# Fitting a minibinder to the ferritin-like protein YciE

YciE from Verrucomicrobiaceae is a ferritin-like metal-binding protein. The site considered here was a patch of helical surface, rich in alanine and valine, bordered by polar residues and by loops bearing larger hydrophobic side chains. The binder was a 63-residue miniprotein with three helices. Nothing was measured in the laboratory: every structure and outcome below is a computed prediction.

Target sequence: MIENLKSLYFDQLRDLYSAETQMIEALPKMMAQASHPDLKDAFSDHLEETRGQRSRLEKICARHGIQPAGETCDAMKGLVKEAEKHGNETLPGSVRDAVLIAAANRVEHYEIAGYGTAKCYADVLGFDEDVKLLDETLEQEGAADKKLTKIATGGLFHDGVNEAALA

Starting binder sequence: SLNLTPEEQRVFDKELSIIRNYFGPITADFLEAYARKKGLTLEEFIAAEIRANVAKYGPSVFQ

Predicted structure:
Amino acid sequence: MIENLKSLYFDQLRDLYSAETQMIEALPKMMAQASHPDLKDAFSDHLEETRGQRSRLEKICARHGIQPAGETCDAMKGLVKEAEKHGNETLPGSVRDAVLIAAANRVEHYEIAGYGTAKCYADVLGFDEDVKLLDETLEQEGAADKKLTKIATGGLFHDGVNEAALA
Amino acid sequence: SLNLTPEEQRVFDKELSIIRNYFGPITADFLEAYARKKGLTLEEFIAAEIRANVAKYGPSVFQ
Repeated sequence: MIENLKSLYFDQLRDLYSAETQMIEALPKMMAQASHPDLKDAFSDHLEETRGQRSRLEKICARHGIQPAGETCDAMKGLVKEAEKHGNETLPGSVRDAVLIAAANRVEHYEIAGYGTAKCYADVLGFDEDVKLLDETLEQEGAADKKLTKIATGGLFHDGVNEAALA
Repeated sequence: SLNLTPEEQRVFDKELSIIRNYFGPITADFLEAYARKKGLTLEEFIAAEIRANVAKYGPSVFQ
């Protein structure tokens, strides 16, 4: 029973590692397609965070003597494929930036769910150091989601506070 | 009528489809609100951005 949960936990770690690897490959493309400078900066920052997130998974796997690679995250593959398709089908500008934000939002919520699940497994299994590392990633994903929402509402979809002041 | 060329219409139809089918209602509402703040319907806003791309880069935007 405990070994079955441990095996499930390790499978979740491998799934997340695949997801992070796919995001590391996707974020530079999304950054290149983005028009708004704040969105490009958010993707660049998130790329560095994602590299750190994958490195934390490597640390966890090394502690348990397991290989992090070996599985493909099919859910992330689908999310990235849709993001690339819709990004390529739109012209540069606000519509494409909205596509990229919607795609990133889906990815971030998938990862929040995945890391939340892994953290729960680690906590039940008593892997306290794993819990701390996984929680660091969860905090980053939550912050990235809030940043994208702020860009959407304050930068792309709203012209800023002082436009109303000039009226 | 938006008075789009056939190539502009093809991109317009695709972008509108993506907005309606890929965006959740919250994200679609944000884009519509942004268009309305500029005095445009969503469709007018999409068309305007397509024309701006063509004006800036020429017909190569469709390649």

In the starting model, the binder's first helix ran past target Leu91, Glu89 and His86 and reached the small side chains of Ala98, Val99 and Ala102. Its second helix met the target loop around Phe157, and its third lay against the target stretch from Leu91 to Val95. Each variant was built from the best design so far, called the reference, and compared with it.

## The second helix and its neighbours

Tyr34Lys, in the binder's second helix, ranked far better than the starting design and became the reference. The tyrosine had rested against target Leu156 and Phe157 and formed a hydrogen bond to the Leu156 backbone. The lysine lay against target Ser94 instead. Elsewhere, binder Thr27 gained contact with target Ile101 and Ala102, and binder Phe30 with Ser94, while binder Glu49 lost its contact with target Gly93 and its hydrogen bond to the Val95 backbone. Exchanging a rigid ring for a flexible, charged side chain may have let the second helix settle more comfortably onto the target's helical surface.

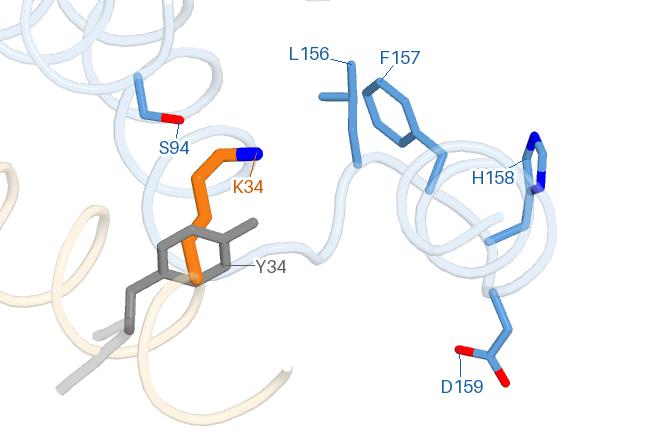
Tyr34Lys, with the old side chain in gray, the new one in orange, and target Ser94, Leu156, Phe157, His158 and Asp159 in blue. These views use one predicted model apiece and draw its polar contacts as dashes; a bond that most other predictions lack is treated as absent in the text.

With Ile26Met, predicted binding was weaker, and the replacement was dropped. The binder's isoleucine had touched target Thr149, and the longer methionine reached both Thr149 and Ala152. That added contact does not account for the decline, although a flexible methionine may cost more to hold in place than a compact, branched isoleucine.

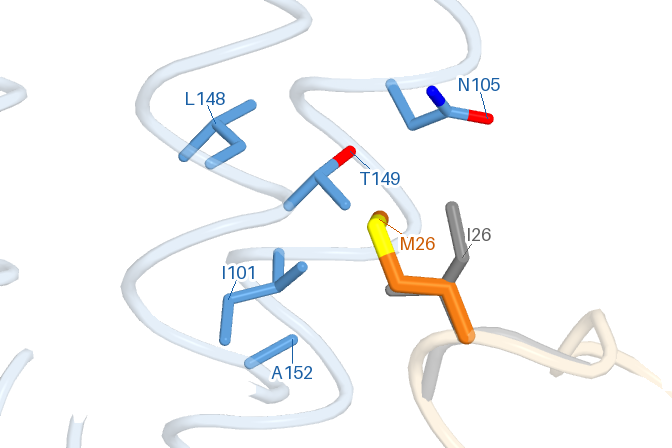
Ile26Met beside target Ile101, Asn105, Leu148, Thr149 and Ala152.

Ile18Phe + Lys34Tyr ranked far worse. In the reference, Ile18 of the binder's first helix leaned on target His86, and Lys34 on target Ser94. The variant could not be placed reliably on the target, leaving no new contacts to interpret. Restoring the tyrosine undid a large gain and was a plausible cause, but the share belonging to the bulkier ring at position 18 could not be separated out.

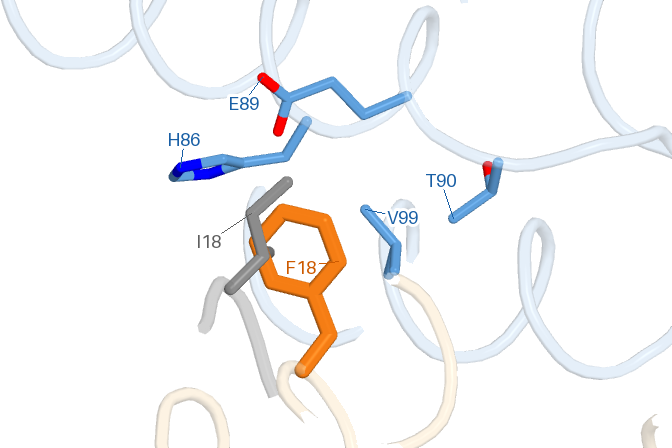
The Ile18Phe replacement near target His86, Glu89, Thr90 and Val99.

Thr27Ile was predicted to be very harmful. The threonine, on the binder's second helix, had sat against target Ala98, Ile101 and Ala102, whereas the isoleucine variant had no dependable bound arrangement. A nonpolar patch like this would ordinarily suit isoleucine, so polarity offered no explanation. The larger side chain may have lacked room among the binder residues that surrounded it in this reference.

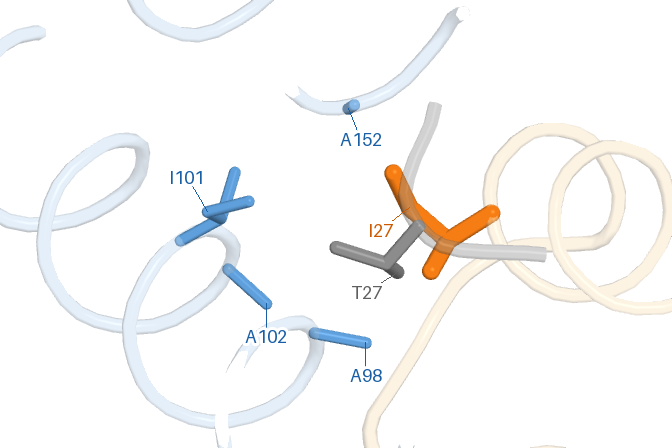
Thr27Ile with target Ala98, Ile101, Ala102 and Ala152.

## Around the target's Leu91 loop

The modelled interaction got much weaker with Ile50Met, in the binder's third helix. Both side chains touched target Leu91, so the contacts alone did not explain the loss. This loop leucine was also met by binder Val11 and Asn53, and the fit around it may have depended on the shape of isoleucine as well as its hydrophobicity.

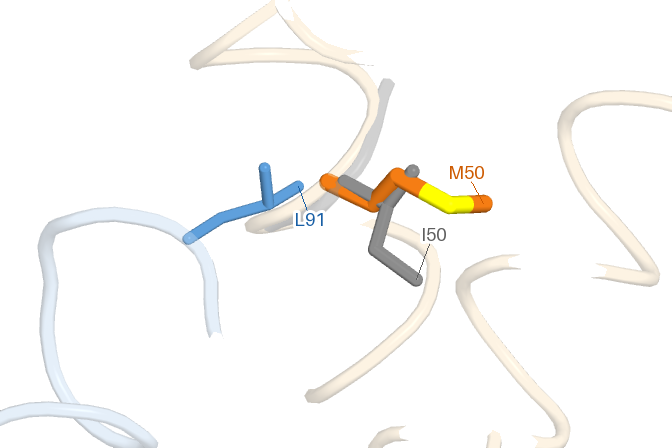
Ile50Met next to target Leu91.

Leu31Ile was predicted to be harmless, but it brought no advantage and the reference kept its leucine. From the second helix, either isomer reached target Ser94, Val95 and Ala98. Binder Phe30 lost its contact with Ser94 at no evident cost. Position 31 apparently accepted a change in branching when size and nonpolar character were preserved.

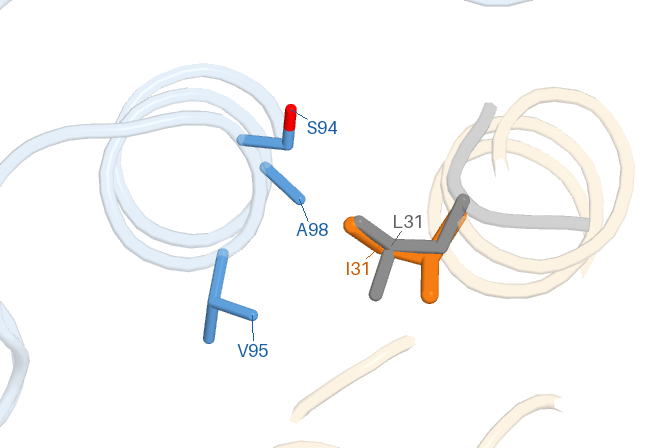
Leu31Ile facing target Ser94, Val95 and Ala98.

Lys14Tyr, on the first helix, ranked far below the reference. The lysine had lain alongside target Glu89. The tyrosine kept that contact, added His86 and Thr90, and formed a hydrogen bond to His86, but binder Thr27 lost touch with target Ile101. Accommodating the ring may have shifted the binder, and removing a positive charge near a glutamate may also have hurt. A richer set of local contacts was no guarantee of a better complex.

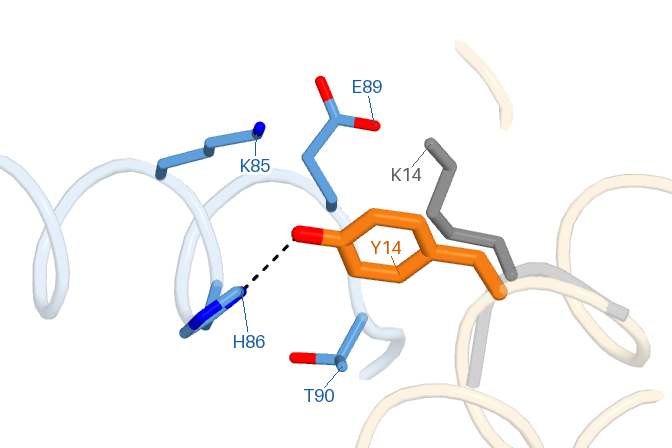
Lys14Tyr among target Lys85, His86, Glu89 and Thr90.

## The helical face around Ala102

Ile26Gln was predicted to destabilize the complex considerably. The binder's isoleucine had met target Thr149, while the glutamine found no consistent partner. Nearby, binder Thr27 came away from target Ile101 and Ala102, and binder Phe30 from Ile101. Together with the methionine result, this suggested that a branched, nonpolar residue at position 26 helped seat the second helix, and that a flexible polar one was particularly unsuitable.

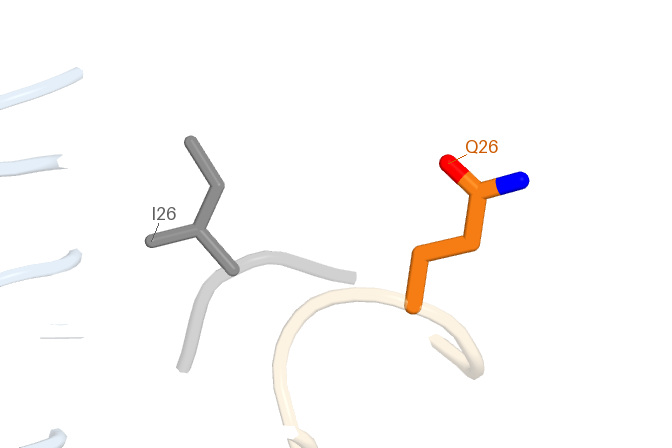
Ile26Gln, with the old binder laid onto the new pose and no target residue near enough to be drawn.

Predicted binding was stronger with Phe23Leu, which joined Lys34 in a new reference. At the end of the binder's first helix, leucine touched the same target residues as phenylalanine had, Ala98 and Val99. The differences lay elsewhere: binder Val61 gained contact with target Leu91, while binder Thr27 lost target Ala98 and binder Phe30 lost target Ser94 and Asp97. The smaller side chain probably covered this nonpolar spot well enough while allowing the rest of the binder to adjust.

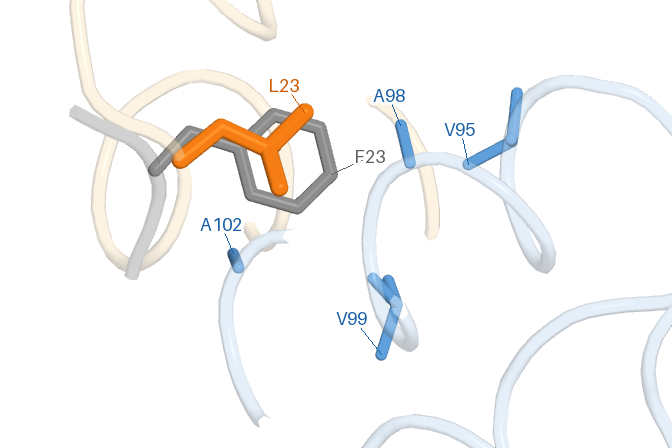
Phe23Leu against target Val95, Ala98, Val99 and Ala102.

Tyr22Asp made the modelled interaction far weaker. The binder's tyrosine had spread across target Glu82, His86, Val99, Ala102, Ala103 and Arg106. Aspartate retained the hydrogen bond from its backbone to Arg106 and made another to His86, but its packing shrank to His86 alone. It also brought a negative charge close to Glu82. Lost surface coverage and charge repulsion were both likely contributors.

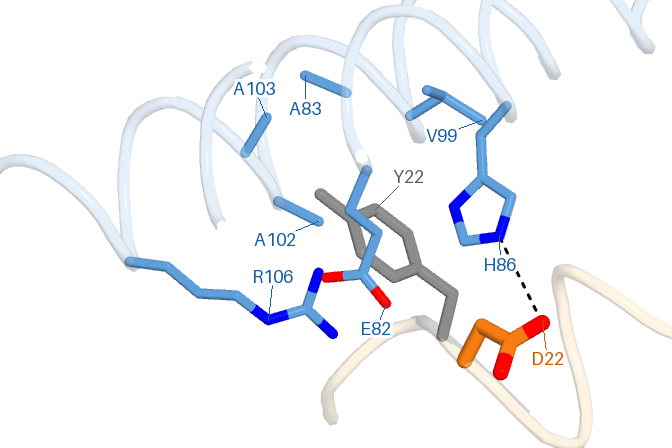
Tyr22Asp surrounded by target Glu82, Ala83, His86, Val99, Ala102, Ala103 and Arg106.

## From His86 to Ser94

Lys14Val + Ile50Leu ranked much worse than the reference. Valine still touched target Glu89, though without the lysine's positive charge, and leucine only grazed target Leu91, against which the isoleucine had rested. Either replacement could have been responsible. The result was consistent with the earlier losses at both binder positions, but neither replacement was tried alone.

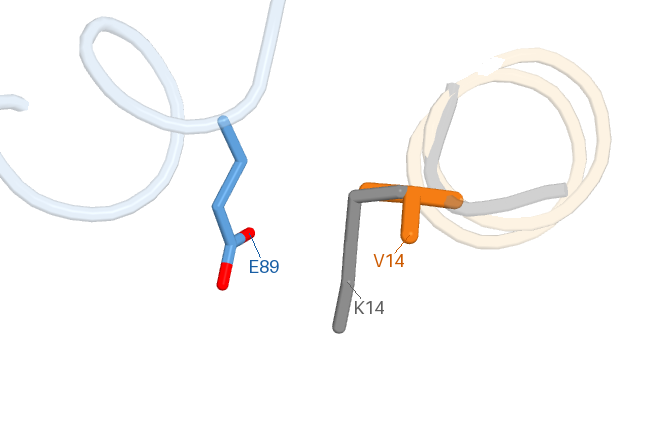
The Lys14Val replacement beside target Glu89.

Lys34Arg left predicted binding about the same and was not carried forward. In the current reference, the binder's lysine both touched target Ser94 and formed a hydrogen bond with it. Arginine lay against target Phe157 instead, so that hydrogen bond appeared dispensable. What lysine and arginine shared, and tyrosine lacked, was a flexible chain with a positive tip, which may have mattered more than any particular partner.

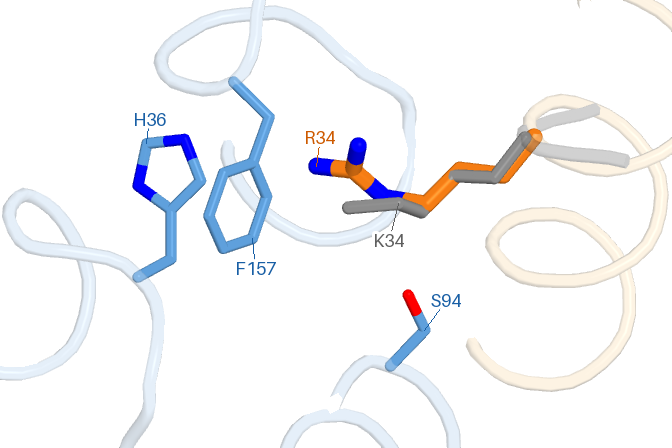
Lys34Arg with target His36, Ser94 and Phe157.

Glu49Ala, on the third helix, was predicted to be harmful. The glutamate had lain against target Ser94 and formed hydrogen bonds to both its side chain and its backbone, whereas alanine made no lasting contact. Salt bridges appeared between binder Lys14 and target Glu89 and between binder Lys37 and target Glu163, but evidently did not compensate. The carboxylate probably helped fix the binder at the point where the target loop entered a helix.

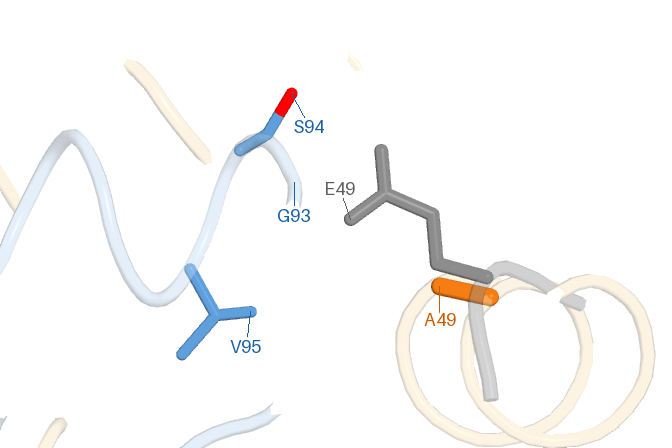
Glu49Ala near target Gly93, Ser94 and Val95.

With Ile18Arg, predicted binding was far weaker. The binder's isoleucine had simply leaned on target His86. Arginine formed a hydrogen bond to that histidine, touched His86, Glu89 and Thr90, and made a salt bridge with Glu89. Meanwhile, binder Lys14 lost target Glu89, binder Glu15 lost target Thr90, and binder Val61 lost target Leu91. The long, charged side chain seemed to have won its contacts by displacing those of its neighbours.

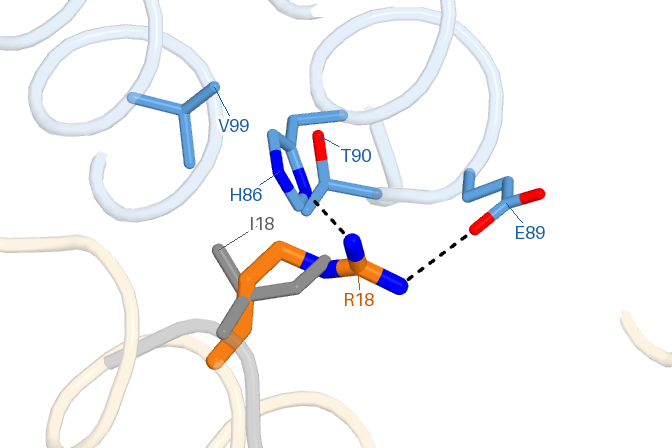
Ile18Arg among target His86, Glu89, Thr90 and Val99.

Ile50Ala + Asn53Phe was predicted to destabilize the complex severely. Both original residues had touched target Leu91 from the third helix, and Asn53 had also formed a hydrogen bond to the backbone of target Pro92. No trustworthy placement emerged for the variant. Alanine offered less hydrophobic surface, and phenylalanine put a bulky ring in place of a hydrogen-bonding amide, so either or both could have spoiled the fit to the loop.

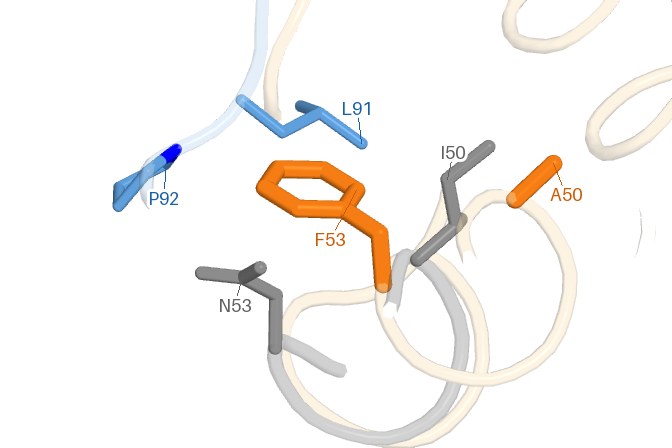
Ile50Ala + Asn53Phe beside target Leu91 and Pro92.

## Across the helical surface, from Glu82 to Ala152

Tyr22Trp ranked about level with the reference, which kept its tyrosine. Tryptophan covered the same target residues, preserved the backbone hydrogen bond to target Arg106, and added a hydrogen bond to target Glu82 without a clear benefit. Set beside the aspartate result, this suggested that a broad aromatic surface was the main requirement at binder position 22.

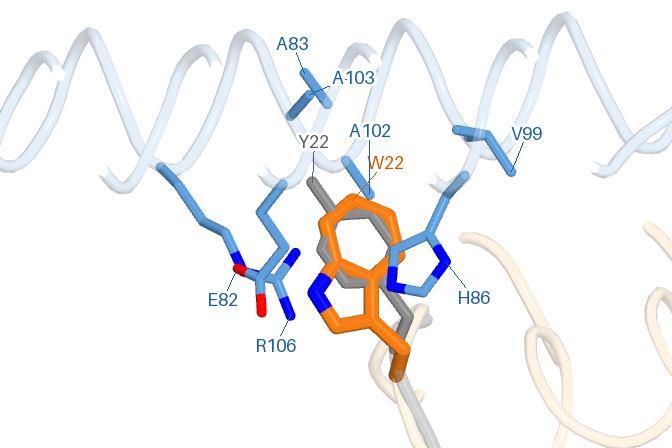
Tyr22Trp with target Glu82, Ala83, His86, Val99, Ala102, Ala103 and Arg106.

The modelled interaction got stronger with Thr27Ile + Phe30Ala, and the pair was kept. Binder Thr27 had touched only target Ile101 in this reference, while isoleucine reached Ala98, Ile101 and Ala102. Binder Phe30 had rested on target Ala152, while alanine merely brushed Ala152, Thr153 and Phe157. Binder Leu31 also lost its contact with target Val95.

Thr27Ile had ranked far worse on its own, so its effect appeared to depend on its surroundings. Removing the large ring about one helical turn away may have made room for the isoleucine. However, Phe23Leu had also entered the reference since that earlier variant, and Phe30Ala was never tried alone, so the gain could not be assigned to either replacement.

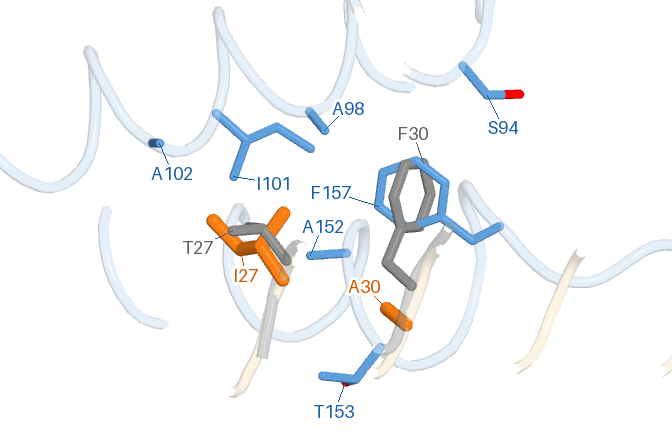
Thr27Ile + Phe30Ala with target Ser94, Ala98, Ile101, Ala102, Ala152, Thr153 and Phe157.

## The interface as a whole

The best design of the series carried Phe23Leu + Thr27Ile + Phe30Ala + Tyr34Lys. It ranked far better than the start, and its interface was predicted with confidence.

Final binder sequence: SLNLTPEEQRVFDKELSIIRNYLGPIIADALEAKARKKGLTLEEFIAAEIRANVAKYGPSVFQ

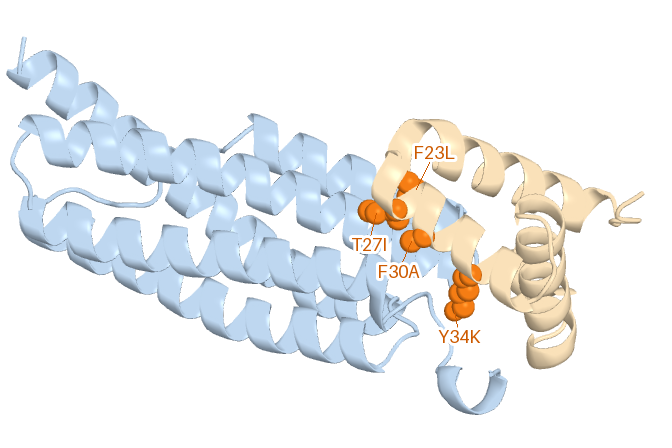
The whole final complex, with the target in pale blue, the binder in pale orange and the side chains that differ from the start as orange spheres.

On the target's helical face, the predictions favored one broad aromatic residue with medium-sized aliphatic ones beside it. Tyrosine or tryptophan at binder position 22 covered the surface between target Glu82, His86 and Arg106. Binder Leu23, Ile27 and a leucine or isoleucine at position 31 met the patch around target Ala98, although Ile27 was favored only in the company of Ala30 and Leu23. Position 26 did best with isoleucine, and position 34 with lysine or arginine.

Along the target stretch from His86 to Ser94, the predictions favored keeping binder Lys14 beside target Glu89, Ile18 against His86, and Ile50 against Leu91. Binder Glu49 supplied hydrogen bonds to target Ser94. Binder Glu15 and Asn53 bonded to the loop backbone, and Val11 and Val61 helped surround target Leu91, though their individual contributions were not tested.

The changes to avoid, according to the models, were a small acidic residue at position 22, tyrosine at 14 or 34, arginine at 18, methionine or glutamine at 26, and the loss of Glu49 or Ile50. Larger side chains that added local contacts often ranked worse. The predictions instead favored side chains that fitted their own patch and left the neighbouring helices room to settle.